Biochemist: The target is the HTH-type transcriptional repressor yvoA, a bacterial protein, with this sequence: MKARYKGIVDQFAEAIRNGEIAPGTRLPTHRHLSAQEHISLATATRVYSELEAMGLVSGETGRGTFVRERSLPAGHGVDQQTVATDVLDPEF

The starting design is an 86-residue minibinder: SEAEREALYEEIVNTMKQILAEDFAEDLKNPKIGKLAAEEFEKYAAMAEEQLAAASEPQLDDVVDYLLTRFFKSVEKIVEEVKAQQ

Backbone model:
Amino acid sequence: MKARYKGIVDQFAEAIRNGEIAPGTRLPTHRHLSAQEHISLATATRVYSELEAMGLVSGETGRGTFVRERSLPAGHGVDQQTVATDVLDPEF
Amino acid sequence: SEAEREALYEEIVNTMKQILAEDFAEDLKNPKIGKLAAEEFEKYAAMAEEQLAAASEPQLDDVVDYLLTRFFKSVEKIVEEVKAQQ
Repeated sequence: MKARYKGIVDQFAEAIRNGEIAPGTRLPTHRHLSAQEHISLATATRVYSELEAMGLVSGETGRGTFVRERSLPAGHGVDQQTVATDVLDPEF
Repeated sequence: SEAEREALYEEIVNTMKQILAEDFAEDLKNPKIGKLAAEEFEKYAAMAEEQLAAASEPQLDDVVDYLLTRFFKSVEKIVEEVKAQQ
């Protein structure tokens, strides 16, 4: 068994970016994620720390980990305005 | 229950040891970092005992999450600060 935290980070990041996990959603606790993904509690802590460093989630003192309200609009991160006309509102 | 709180305390302590051994192994070779991380570990172990005793049953998992996240970030800061001095 290997710590696949990078794959889990990528899965959460994609789900947040494409709207499957809405802004303001409370993510599982570290212990629940650990059980759900079959990873150690230390690895679960690293996953959420990485998502927070990417600006996708925030941890609130004693309240849990939440998807940040400022996630970028869908689709824009791929093309930096090369083919899409909807990059006019990047803040969201 | 008190048995659940004792189990969570041990889980936090073991997880902090694992974080140090897996995420900070190279940094801990520096004796200054090692000393400061050990002090931080003891601080968080004491906080875990206190906060788990004070928390309500629904809050226990949130206490675990908070302490582990803060411990991780606190050790990262120690590493950064020591390296900036050297």

Where do they meet?

Structural biologist: Binder helices 1 and 3 lie against a helical surface of the target that includes His30, Arg31, Leu41, Ala42, Arg46 and Glu52. Helix 3 also reaches target loops around Arg26, Thr29 and Thr61. All structures and binding effects here are computed rather than measured, and may be mistaken.

Biochemist: What does I19L do in helix 1?

Structural biologist: The modelled interaction stays about the same. Either isomer rests against the target's Ala42, so this nonpolar contact seems to tolerate different branching. The starting design remains our baseline for comparison.

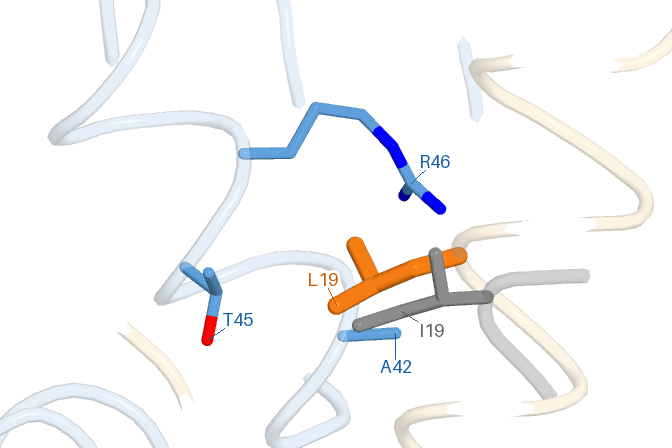
I19L is shown with the old side chain in gray, the new one in orange, and target Ala42, Thr45 and Arg46 in blue. Throughout, dashed lines are the polar contacts of just the one model drawn; some don't hold up in repeat predictions, and the text doesn't count them.

Biochemist: And F72Y+K73L, in helix 3?

Structural biologist: The modelled interaction gets stronger, and this candidate becomes the baseline. Binder Tyr72 keeps phenylalanine's contacts with target Thr45 and Arg46, reaches Ser49, and adds a hydrogen bond to Arg46. Binder Leu73 trades lysine's salt bridge with target Glu52 for packing against Ser49 and Glu52. The added hydroxyl and the new packing may both help, but neither change is tested alone.

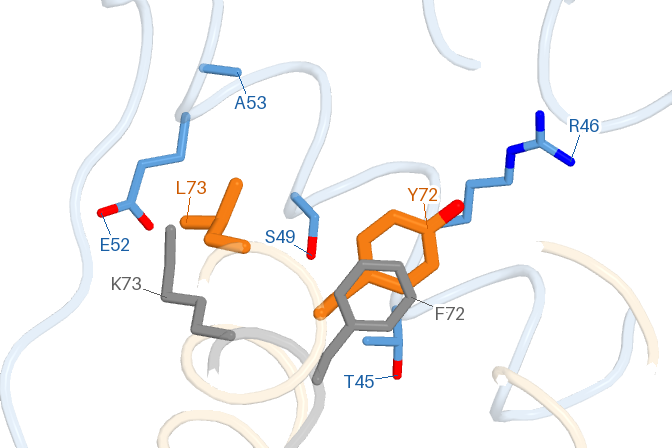
F72Y+K73L is shown with target Thr45, Arg46, Ser49, Glu52 and Ala53.

Biochemist: What about T69Y, a turn earlier?

Structural biologist: It makes the modelled interaction much weaker. Binder Thr69 hydrogen-bonds to target His30, whereas tyrosine lies against His30 and bonds to target Glu52. The salt bridge from binder Arg70 to Glu52 disappears, suggesting that the bulky ring disrupts its neighbours.

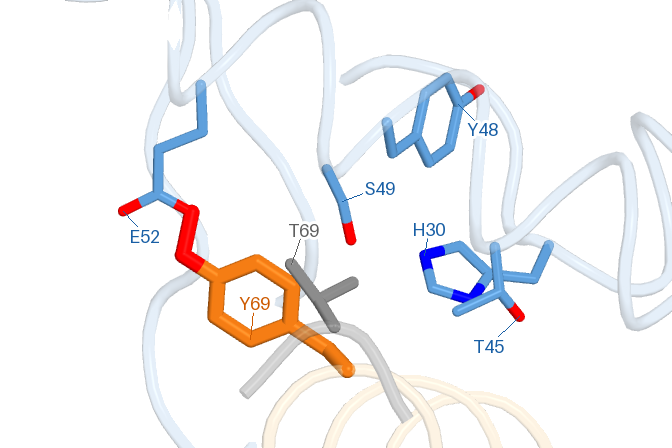
T69Y is shown with target His30, Thr45, Tyr48, Ser49 and Glu52.

Biochemist: How does R70A fare?

Structural biologist: The predicted interaction weakens. Alanine, short and uncharged, loses arginine's salt bridge to target Glu52 and finds no lasting contact in its place. That charge pair probably helps hold helix 3, and Arg70 stays.

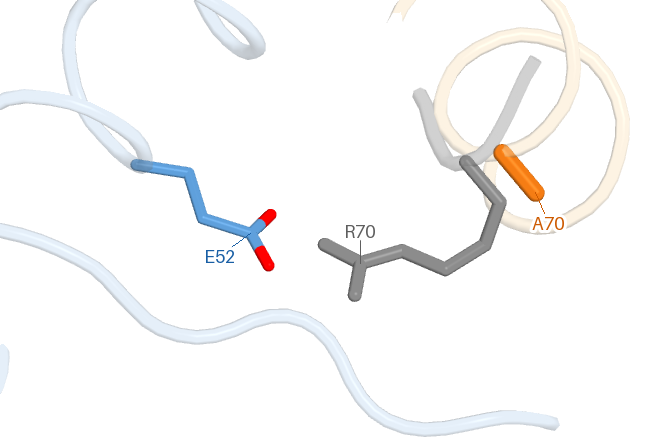
R70A is shown with target Glu52.

Biochemist: What happens with D65L, also in helix 3?

Structural biologist: This candidate's modelled interaction is far weaker. Binder Asp65 sits against target Thr29 and His30 and hydrogen-bonds to the His30 backbone. Leucine touches the target's His30, Tyr48 and Thr65, but its side chain cannot make that bond. Nonpolar packing appears to be a poor substitute.

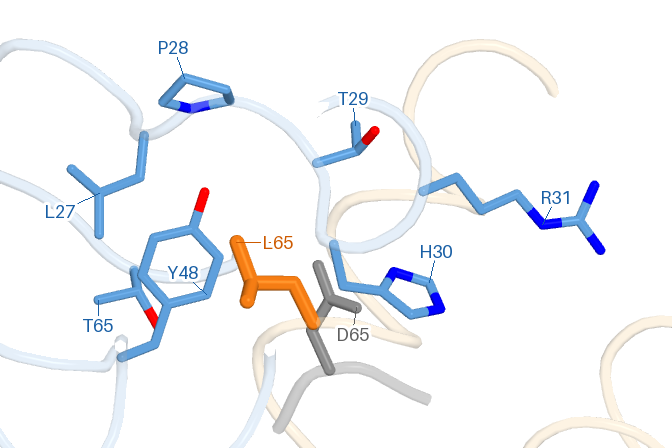
D65L is shown with target residues including Thr29, His30, Tyr48 and Thr65.

Biochemist: And D65E, which keeps the charge?

Structural biologist: The modelled interaction gets weaker. Glutamate is one carbon longer, and its hydrogen bonds go to the target's Thr65 instead of the His30 backbone. Where the carboxylate sits seems to matter, beyond its charge.

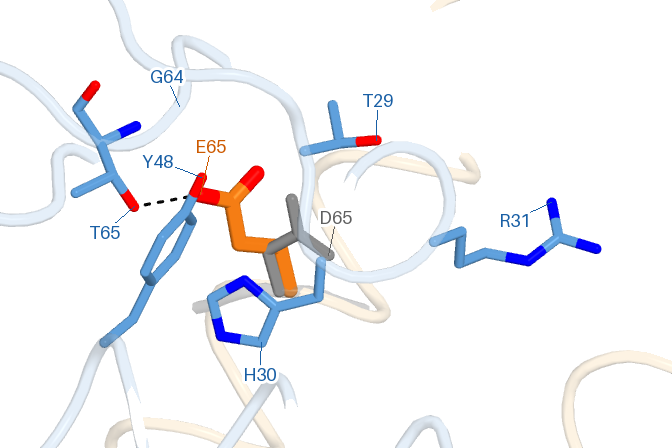
D65E is shown with target residues including His30, Gly64 and Thr65.

Biochemist: What about D65N, which keeps the length?

Structural biologist: That also weakens the predicted interaction. Asparagine retains the contacts with target Thr29 and His30, including the backbone bond, and even adds bonds to His30, so the contacts don't explain the loss. Perhaps this site needs both aspartate's reach and its negative charge. Binder Asp65 stays.

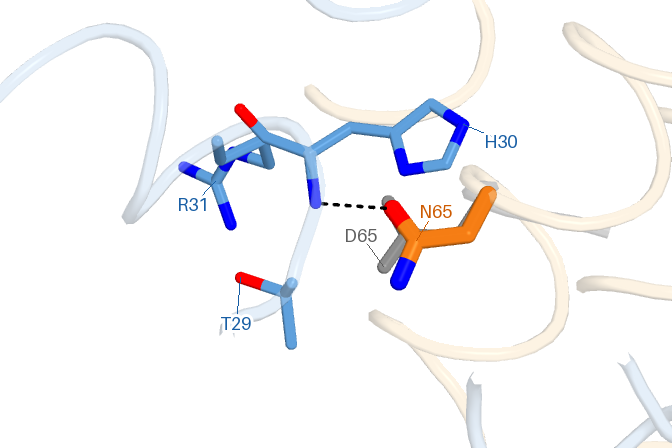
D65N is shown with target Thr29, His30 and Arg31.

Biochemist: How does T69H compare with the baseline?

Structural biologist: Its modelled interaction is weaker. Histidine nestles against target His30, Tyr48 and Glu52, exchanging threonine's hydrogen bond to His30 for one to Glu52. As with tyrosine, a ring's wider reach apparently fails to make up for the original fit.

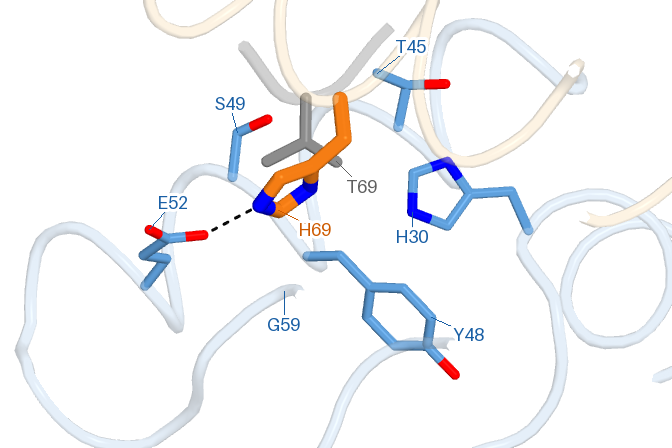
T69H is shown with target residues including His30, Tyr48 and Glu52.

Biochemist: Back in helix 1, what does D23N do?

Structural biologist: It strengthens the modelled interaction and joins the baseline. Aspartate forms a salt bridge with target Arg46, while asparagine stays against that arginine and hydrogen-bonds to it. The contacts alone don't say why this is preferred, though a neutral amide may be easier to withdraw from water than a carboxylate.

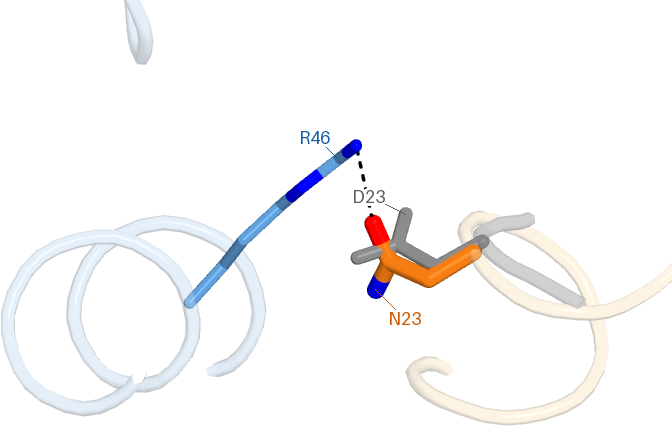
D23N is shown with target Arg46.

Biochemist: And E11D+D65T, with a change in each contacting helix?

Structural biologist: The predicted interaction becomes much weaker. Shortening binder Glu11 removes its salt bridge to target Arg31 and its contact with Leu41. Threonine at binder position 65 still bonds to the target's His30 backbone, but lacks the charge and no longer touches Thr29. Either change, or both, could be responsible, and neither is kept.

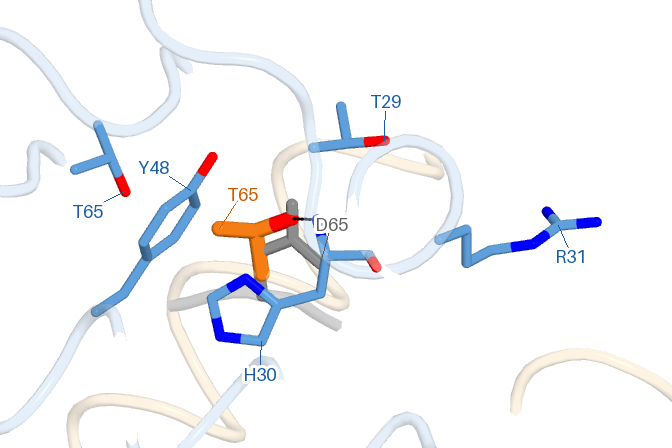
D65T is shown with target Thr29, His30, Arg31, Tyr48 and Thr65.

Biochemist: What does T69Y do now that the binder carries Asn23?

Structural biologist: Again the modelled interaction is far weaker. Tyrosine spreads across target His30, Tyr48, Ser49, Glu52 and Gly59, with a hydrogen bond to Glu52 replacing the one to His30. Binder Arg70 keeps its salt bridge this time, so losing that bridge cannot be the whole explanation for the earlier result. The ring itself probably fits poorly.

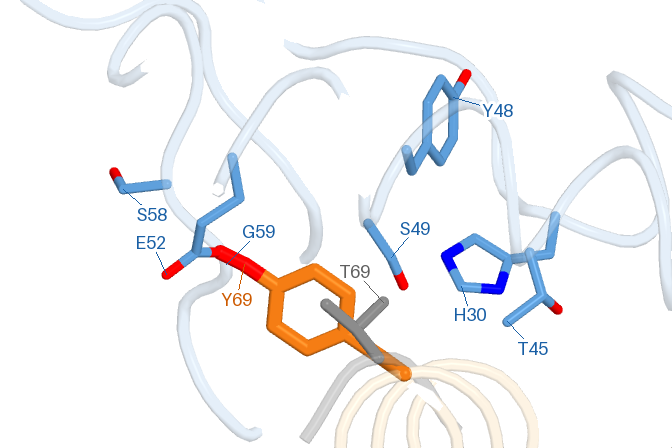
T69Y is shown with target residues including His30, Tyr48, Ser49, Glu52 and Gly59.

Biochemist: What about Q18E, in helix 1?

Structural biologist: The predicted interaction is essentially unchanged. Glutamine rests on target Ala42 and glutamate only grazes it, which suggests that this contact contributes little. The baseline keeps Gln18.

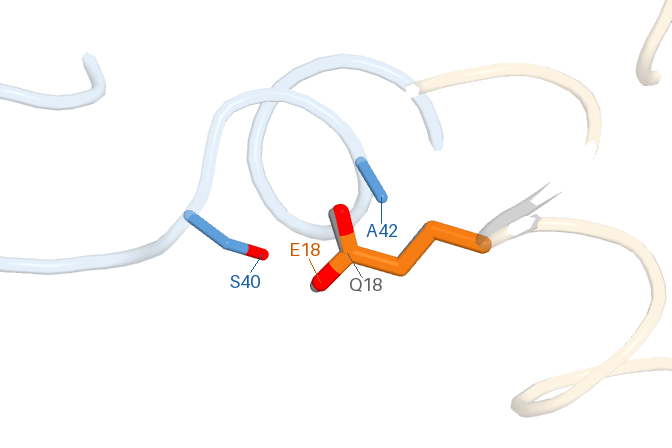
Q18E is shown with target Ser40 and Ala42.

Biochemist: And K77R, farther along helix 3?

Structural biologist: The modelled interaction holds level, so the change is left out. Both side chains are positive, and neither engages the target consistently.

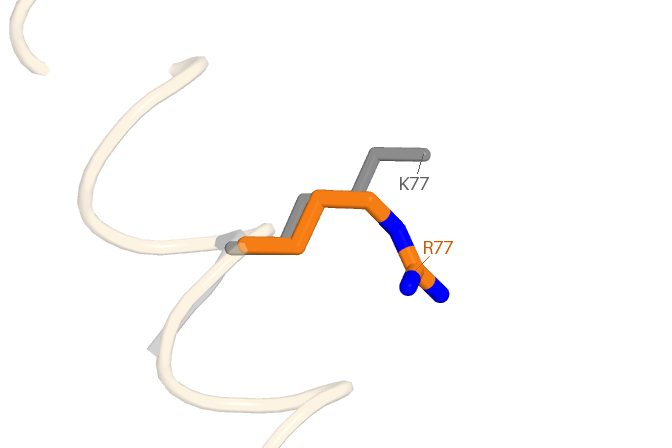
K77R is shown, with no target residue near enough to draw.

Biochemist: What does E2R do, at the start of helix 1?

Structural biologist: The modelled interaction gets stronger, making this candidate the baseline. Neither glutamate nor arginine has a stable contact with the target, and elsewhere binder Gln18 merely loses touch with target Ala42, so the contacts offer no explanation. Reversing the charge might alter long-range electrostatics or the helix itself, but that is conjecture.

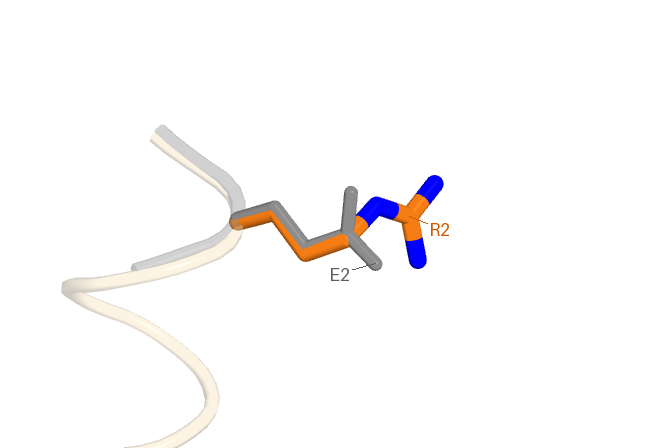
E2R is shown, with no target residue close enough to appear.

Biochemist: How about T69N?

Structural biologist: The predicted interaction gets weaker. Asparagine keeps a hydrogen bond to target His30 and replaces threonine's packing against Ser49 with another hydrogen bond. Bonding to His30 therefore seems insufficient by itself. Threonine's compact, branched shape may be what asparagine, histidine and tyrosine all lack.

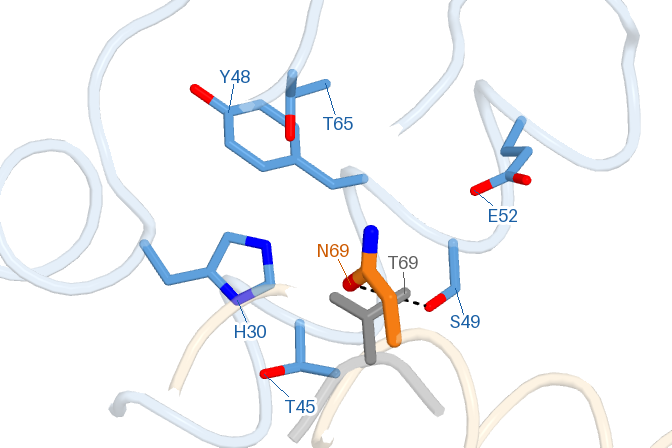
T69N is shown with target residues including His30 and Ser49.

Biochemist: And M47L, in helix 2?

Structural biologist: There is no appreciable shift in the modelled interaction. One nonpolar side chain replaces another, neither in sustained contact with the target, and the binder keeps Met47.

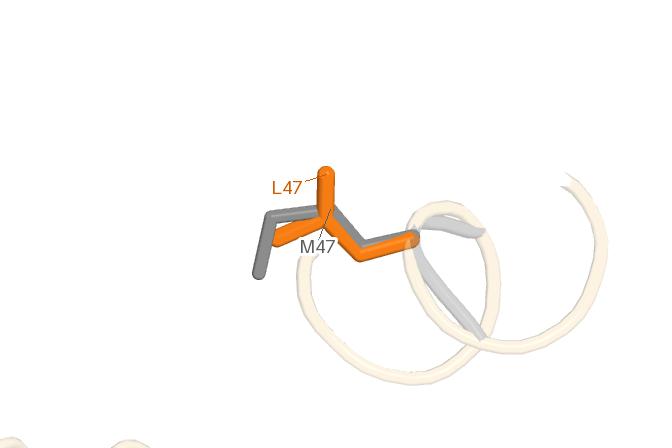
M47L is shown with the old binder laid onto the new pose and no target residue near enough to draw.

Biochemist: Which design comes out best overall?

Structural biologist: The one carrying E2R+D23N+F72Y+K73L. Its modelled interaction is much stronger than the starting design's, and its interface is predicted with confidence. Its sequence is: SRAEREALYEEIVNTMKQILAENFAEDLKNPKIGKLAAEEFEKYAAMAEEQLAAASEPQLDDVVDYLLTRFYLSVEKIVEEVKAQQ

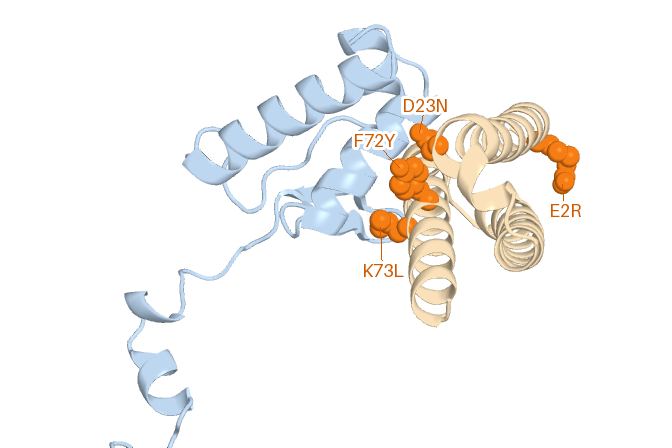
The whole final complex is shown with the target in pale blue, the binder in pale orange, and the side chains changed by E2R+D23N+F72Y+K73L as orange spheres.

Biochemist: So what does this target want from a binder?

Structural biologist: The predictions favor a close polar fit around target His30, supplied by binder Asp65 and Thr69. Around it lie salt bridges: binder Glu11 and Asp61 to target Arg31, binder Asp62 to target Arg26, and binder Arg70 to target Glu52. The binder's Thr15, Ile19 and Leu68 cover the target's Leu41, Ala42 and Thr45, while binder Tyr66 rests on target residues 59 to 61.

At target Arg46, the favored partners are neutral hydrogen bonders, Asn23 and Tyr72, although the tyrosine's benefit is seen only together with binder Leu73. Arginine at binder position 2 is also favored, without an evident contact.

The predictions argue against rings or asparagine at binder position 69, against lengthening or neutralizing Asp65, and against trimming Arg70 to alanine. Shortening Glu11 is suspect too, though it is never tested alone. Around target His30 especially, they favor a side chain of suitable size and charge over one that simply touches more of the target.